User: The target is a bacterial HicB family protein, and the binder is a nanobody of 124 residues.

Target sequence: MATPEQTQAARYRYSVRWSPADGEFVASVAQFPSLSWLDSDRFRARAGIRRLVSAVLLDLAESGEPVPRL

Starting binder: QLQLVESGGGLVQAGGSLRLSCTASGRLFNAGWFRQGPGKEREFVASIQWESGRTYYADSVKGRFTISRDNAKNTLYLQMNSLKSEDTAVYYCAKLHPITSPELLYRPEGYNVWGKGTRVTVSS

Here is the predicted structure of the unmutated complex.
């Protein structure tokens, strides 16, 4: 069963691009511009950034701070 | 509440090396080092994005300093080589606010948790 943070994380806008400089895929999310996730596998990069956003959303909730707008 | 504790500061001769450590009590998403020299404002030294390992450096330290982390120990490091007298400062470990704009990565205003600092003195 997905947590509320996992459900919310899925709603943000993600992208994955190949980075020649890093030799890996770089996943990013529009609403959290300082976050990225690198992985040699495109699908693992996407899964990683979603997991990171879920952790950030939990951290924001615990501190009582607002989350980014969709 | 997240706590950051620095260690490893001290007195060192110019040309020498030191390694600073910063142990965190909680999750870091982006973290880095700042320093404040005598009569100066706190300035950016280096940062790392915890999960990806991507690093950023101030031009004044590039090639001489290396930031790294150890996930198992939840510890941030700063390896400082080829030290110069202008590197004399109190060095602070800091956590970037998780939704900070990218331009604030290099500015103290983007960081919401700070350590107490560790003093580094480089003698000539």

Where is the site?

Expert: It spans the target's loop around Pro33 and Ser34, the strand residues Trp37 and Leu38, and a helix bearing Leu52, Ala55, Val56 and Asp59. Numbering is sequential along each chain, with no antibody scheme. The structures are modeled, so every binding effect is a prediction rather than a measurement.

User: What is the predicted binding consequence of P98S?

Expert: None. The binder's Pro98 rests against target Val56, while serine only grazes it and the target's Phe32 and Ser34. The lighter contact brings no clear penalty or gain, so proline stays.

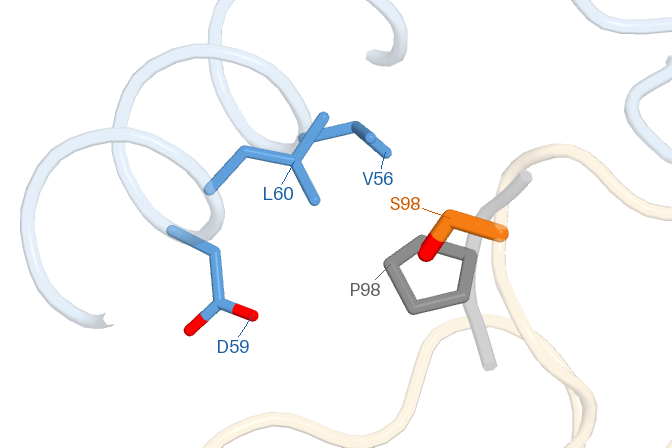
P98S beside target Val56, Asp59 and Leu60, with the old side chain gray, the new one orange and target residues blue. Each close-up shows one of several predicted models, with close polar atoms joined by dashes; the description keeps to bonds found in a majority of the models.

User: Is F29H a help, a hindrance or neither for binding?

Expert: Neither, as modeled. Histidine keeps phenylalanine's packing against target Leu52, Ala55 and Val56 and hydrogen bonds to Asp59, whose salt bridge shifts from binder Lys95 to Arg27. Either ring seems to suit this helix. Phenylalanine stays.

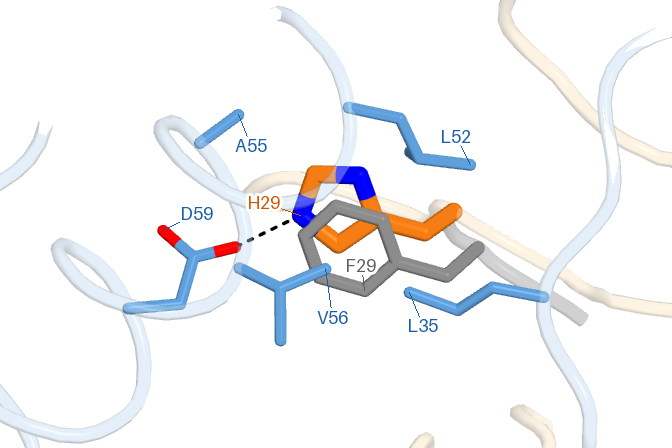
F29H with target Leu52, Ala55, Val56 and Asp59.

User: Is H97Y likely to make the binder stickier?

Expert: No, predicted binding is about unchanged. Tyrosine still lies against target Glu65 but lacks histidine's hydrogen bond to it, suggesting that bond matters little. The starting binder remains the best design so far.

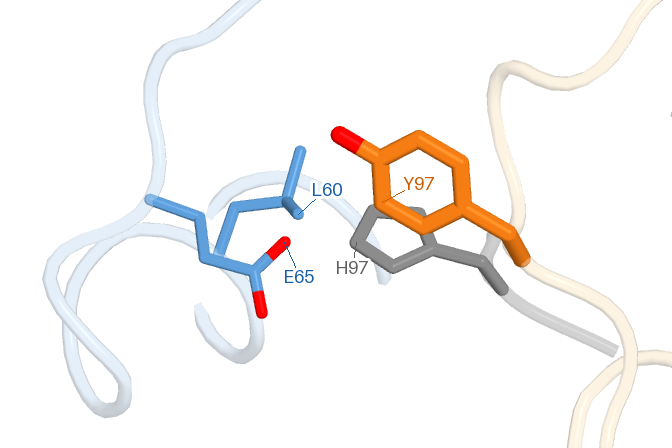
H97Y with target Leu60 and Glu65.

User: What does E51Q do to affinity?

Expert: It raises predicted affinity. Glutamine keeps the contact with target Trp37 and adds a hydrogen bond to the backbone of Leu38 on the same strand. An amide can donate a hydrogen bond where a carboxylate cannot, which may explain the gain. E51Q is carried forward.

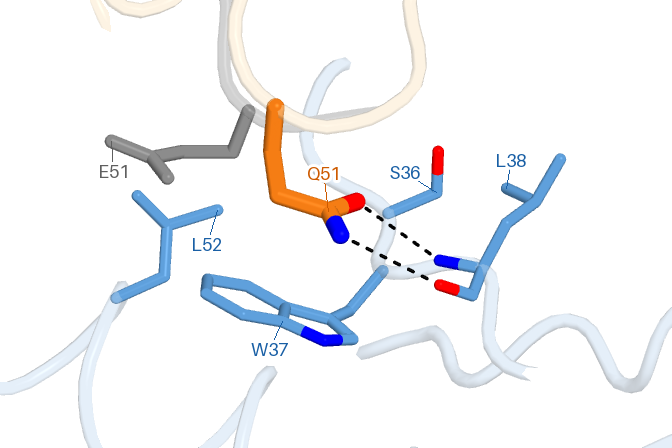
E51Q with target Ser36, Trp37, Leu38 and Leu52.

User: Predict the direction in which Q51D shifts affinity.

Expert: Downward; affinity is expected to drop. Aspartate still touches target Trp37 but loses the bond to Leu38, plausibly because it is shorter and lacks a donor. Glutamine stays.

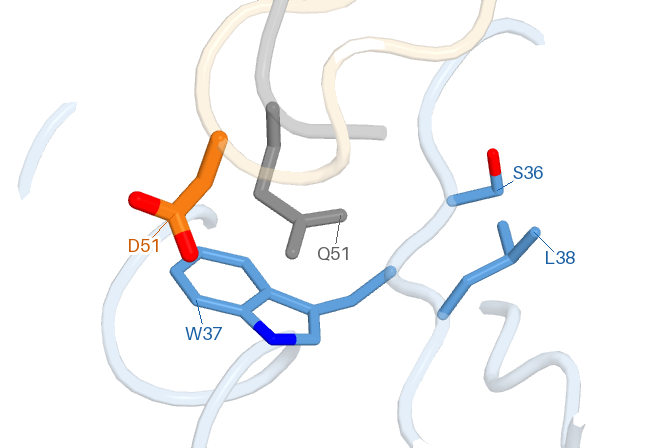
Q51D with target Ser36, Trp37 and Leu38.

User: Give me a verdict on the predicted effect of T100A on binding.

Expert: Improvement. Threonine only brushes target Pro33 and Ser34, whereas alanine's backbone hydrogen bonds to Ser34, and a similar bond from binder Pro98 disappears. The smaller side chain may let the two loops settle together. T100A is kept.

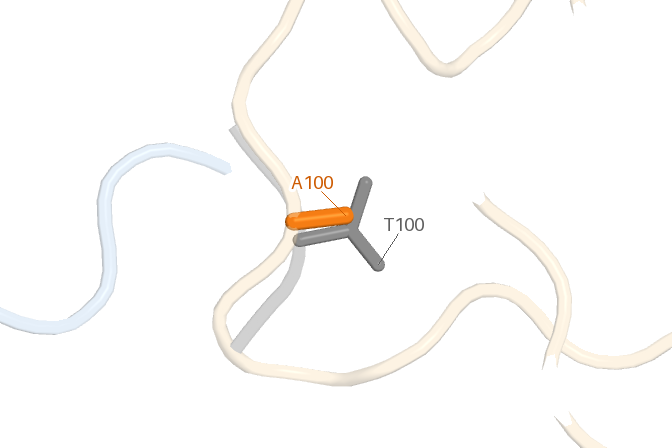
T100A, with no target residue close enough to be drawn.

User: What is your verdict on R27N: help, hindrance or neither?

Expert: Neither, by prediction. Arginine contacts target Ala55 and forms a salt bridge with Asp59, which asparagine hardly reaches. Binder Pro98 meanwhile gains contact with target Leu60. The bridge looks dispensable, but the substitution is not adopted.

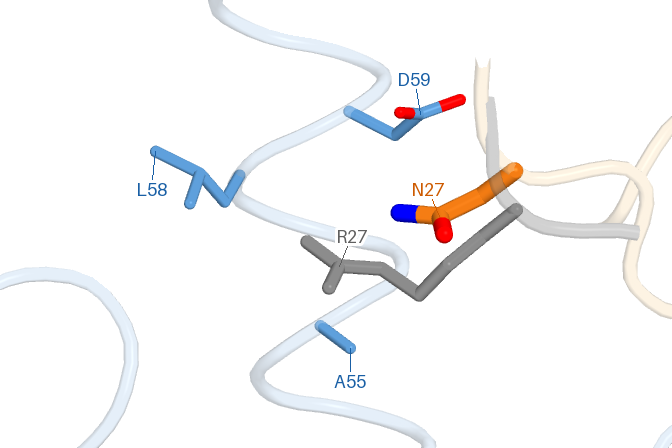
R27N with target Ala55, Leu58 and Asp59.

User: Is R27H+I99F+S101T likely to give a stickier design?

Expert: No, it is predicted to be less sticky. Binder Phe99 adds target Leu60 and Val67 to isoleucine's contacts with Phe32 and Pro68. However, binder His27 loses hold of the helix, Thr101 only skims target Pro33, and binder Ala100 and Pro102 lose their contacts with the target loop. No single substitution can be blamed, and none is kept.

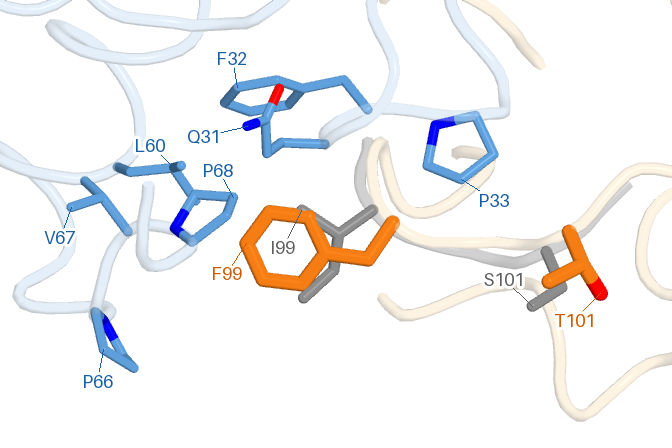
I99F and S101T with target Phe32, Pro33, Leu60, Val67 and Pro68.

User: What happens to affinity with Q51D+G53P+A100T?

Expert: Modeled affinity falls. Binder Pro53 touches target Leu38, where glycine has no steady contact, but the bonds from binder positions 51 and 100 to target Leu38 and Ser34 are gone. That agrees with the single substitutions and leaves proline's own effect unknown. The best design so far stands.

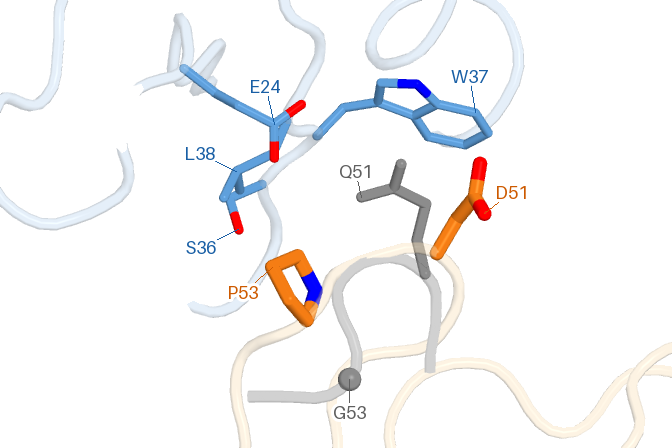
Q51D and G53P with target Glu24, Ser36, Trp37 and Leu38.

User: Which way does S52I shift affinity?

Expert: Sharply downward, in the prediction. Serine touches target Leu38 and isoleucine reaches Trp37 as well, but binder Gln51 loses its bond to the strand's backbone. A branched, nonpolar neighbor may disrupt that pairing. Serine stays.

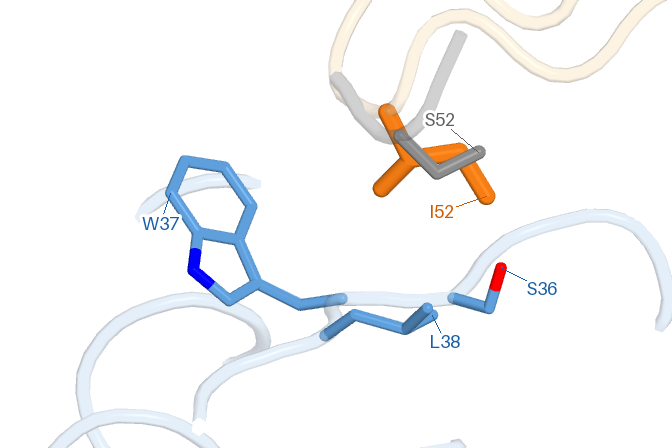
S52I with target Ser36, Trp37 and Leu38.

User: Describe the expected binding consequence of F29V.

Expert: Decline. Phenylalanine covers target Leu35, Leu52, Ala55 and Val56, while valine reaches only Val56. Binder Asn30 also loses its bond to the backbone of target Ser34. This hydrophobic patch seems to need a larger side chain, and the ring is retained.

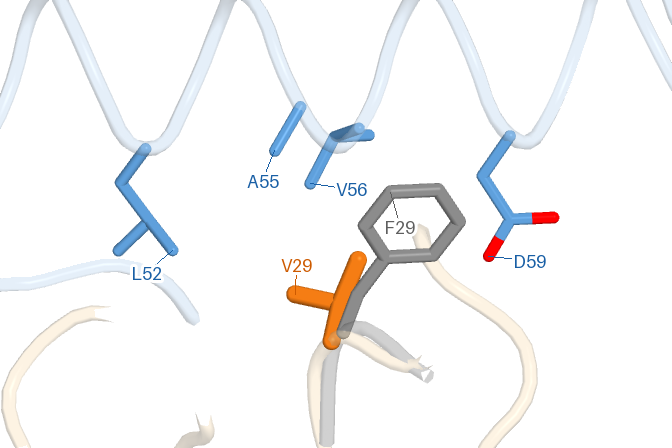
F29V, with the old binder laid onto the new pose, beside target Leu52, Ala55, Val56 and Asp59.

User: Does Q51E help binding, hinder it or neither?

Expert: It is a predicted hindrance. Glutamate lies against target Trp37 and Leu52 but gives up the Leu38 backbone bond. Since it is nearly glutamine's size, the amide appears to be what counts. Glutamine remains.

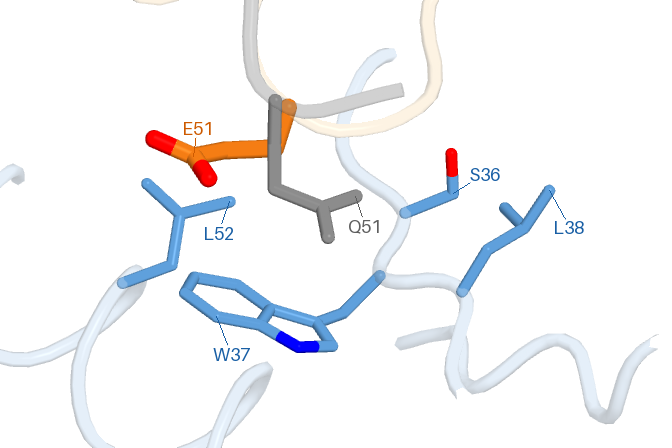
Q51E with target Ser36, Trp37, Leu38 and Leu52.

User: Is S52Q likely to make the binder stickier?

Expert: Yes, it is expected to be stickier. Where serine simply touches target Leu38, glutamine hydrogen bonds to that residue's backbone and rests against Trp37. Binder Lys95 also replaces Arg27 in the salt bridge to target Asp59. A long polar side chain seems to suit the strand, and S52Q joins the best design so far.

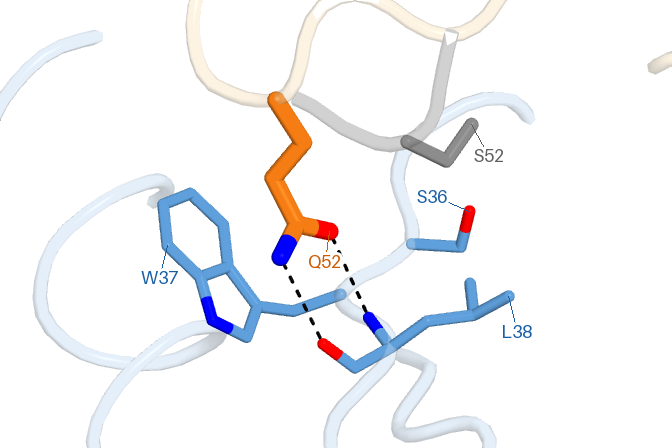
S52Q with target Ser36, Trp37 and Leu38.

User: What does A100S do to affinity?

Expert: It leaves computed affinity about the same. In the current design, alanine only grazes target Pro33 and Ser34. Serine makes a backbone hydrogen bond to Ser34, and the contacts do not explain why that brings no gain. Alanine stays.

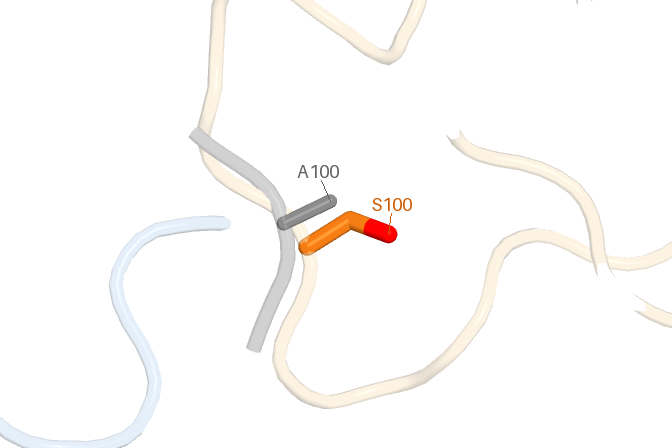
A100S, with no target residue near enough to be drawn.

User: Predict which way R27N+A31V+L105N moves affinity.

Expert: Upward; affinity is expected to rise. Binder Asn27 trades arginine's salt bridge with target Glu62 for a hydrogen bond to Asp59. Binder position 31 still makes no steady contact, and Asn105 just reaches target Ser34. That serine gains packing from binder Leu96 and bonds from the backbones of His97 and Pro98. Better seating of the binder loop may be the reason, but the credit cannot be divided. All three are kept.

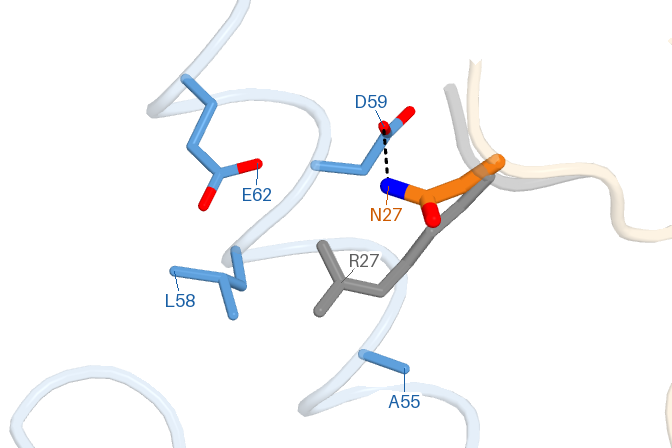
R27N with target Ala55, Leu58, Asp59 and Glu62.

User: What is predicted for binding with N27R+Q52G+N105I?

Expert: Decline, and a large one. Binder Arg27 loses asparagine's bond to target Asp59, and binder Gly52 gives up the packing and backbone bond at target Trp37 and Leu38. Binder Ile105, like asparagine, only skims target Ser34, which loses its contacts with binder Leu96 and His97. Any of these could contribute, and the design is set aside.

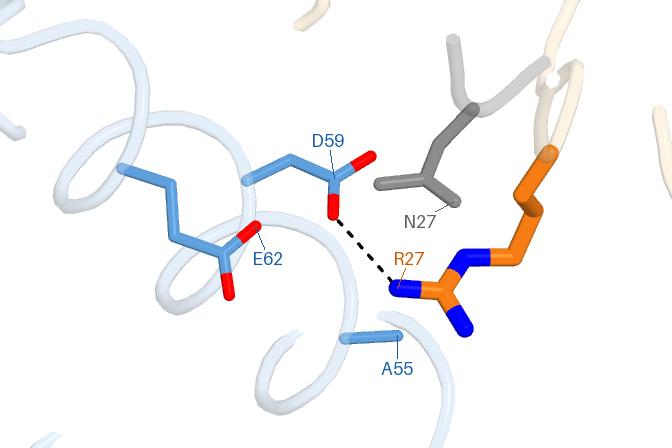
N27R with target Ala55, Asp59 and Glu62.

User: Would you call Q52N a help, a hindrance or neither?

Expert: A major hindrance to predicted binding. Asparagine keeps the contact with target Trp37 but misses the Leu38 backbone, probably because it is one carbon shorter. Binder Pro98 also loses its backbone pairing with target Ser34. Glutamine is retained.

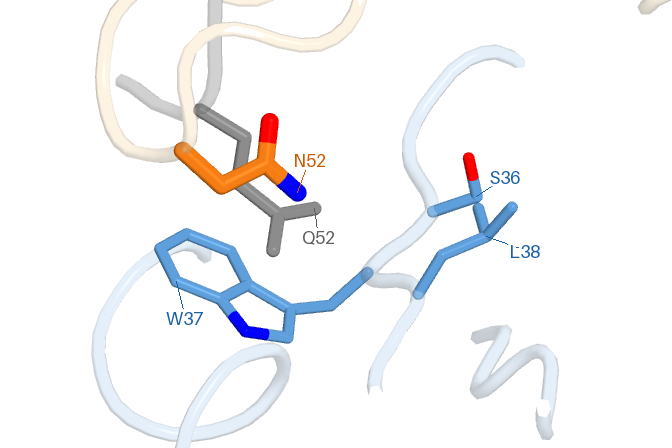
Q52N with target Ser36, Trp37 and Leu38.

User: Would L96D make the binder stickier?

Expert: No, far less sticky, as modeled. Aspartate replaces leucine's packing against target Ser34 with a hydrogen bond, but binder Pro98 loses its backbone pairing there, and binder Lys95 loses its salt bridge to target Asp59. A negative charge may be costly in this spot. Leucine stays.

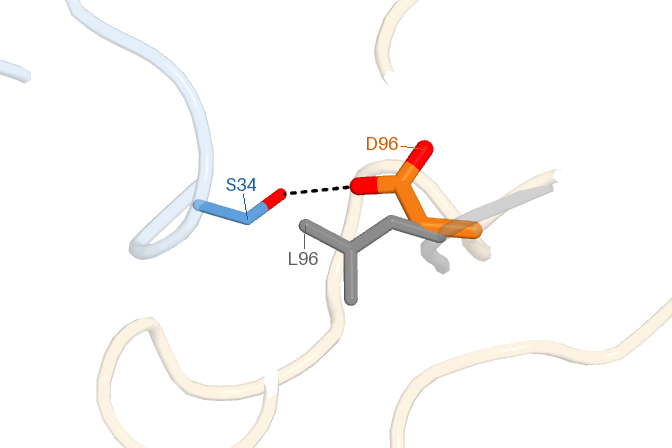
L96D with target Ser34.

User: How does Q52S affect affinity?

Expert: It greatly reduces predicted affinity. Serine scarcely reaches target Leu38, losing both the backbone bond and the Trp37 contact. Binder Lys95 lets go of target Asp59, as binder Leu96 and His97 do of target Ser34, so glutamine may steady the wider interface. It stays.

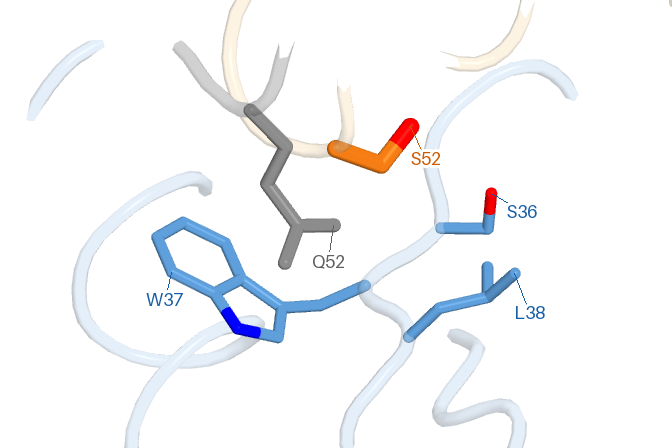
Q52S with target Ser36, Trp37 and Leu38.

User: Which design is best overall?

Expert: The one carrying R27N+A31V+E51Q+S52Q+T100A+L105N. It is predicted to bind far better than the start, and its interface is modeled with confidence.

Final binder: QLQLVESGGGLVQAGGSLRLSCTASGNLFNVGWFRQGPGKEREFVASIQWQQGRTYYADSVKGRFTISRDNAKNTLYLQMNSLKSEDTAVYYCAKLHPIASPELNYRPEGYNVWGKGTRVTVSS

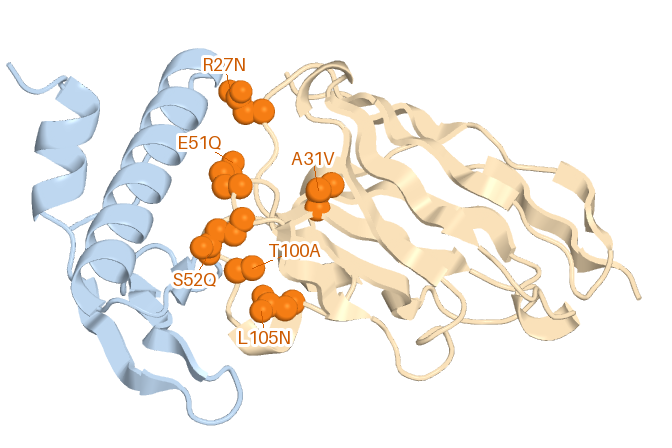
The whole final complex, with the target pale blue, the binder pale orange and side chains that differ from the start as orange spheres.

User: What does this target want from a binder?

Expert: At the strand, the predictions favor glutamine at binder positions 51 and 52. In the final design both lie against target Trp37, and binder Gln52 bonds to the backbone of target Leu38.

At the helix, they favor a ring at binder position 29, phenylalanine or histidine, over target Leu52, Ala55 and Val56. Binder Lys95 and Asn27 give target Asp59 polar partners, although R27N alone shows no gain.

At the loop, they favor surrounding target Ser34 with the binder's Asn30, a nonpolar Leu96 and the backbones of positions 97, 98 and 100, with a small alanine or serine at 100.

They disfavor acidic side chains at binder positions 51 and 96, shorter or branched nonpolar ones at 52, valine at 29 and threonine at 100. Designs that add packing while losing backbone hydrogen bonds at the strand or loop tend to fare worse.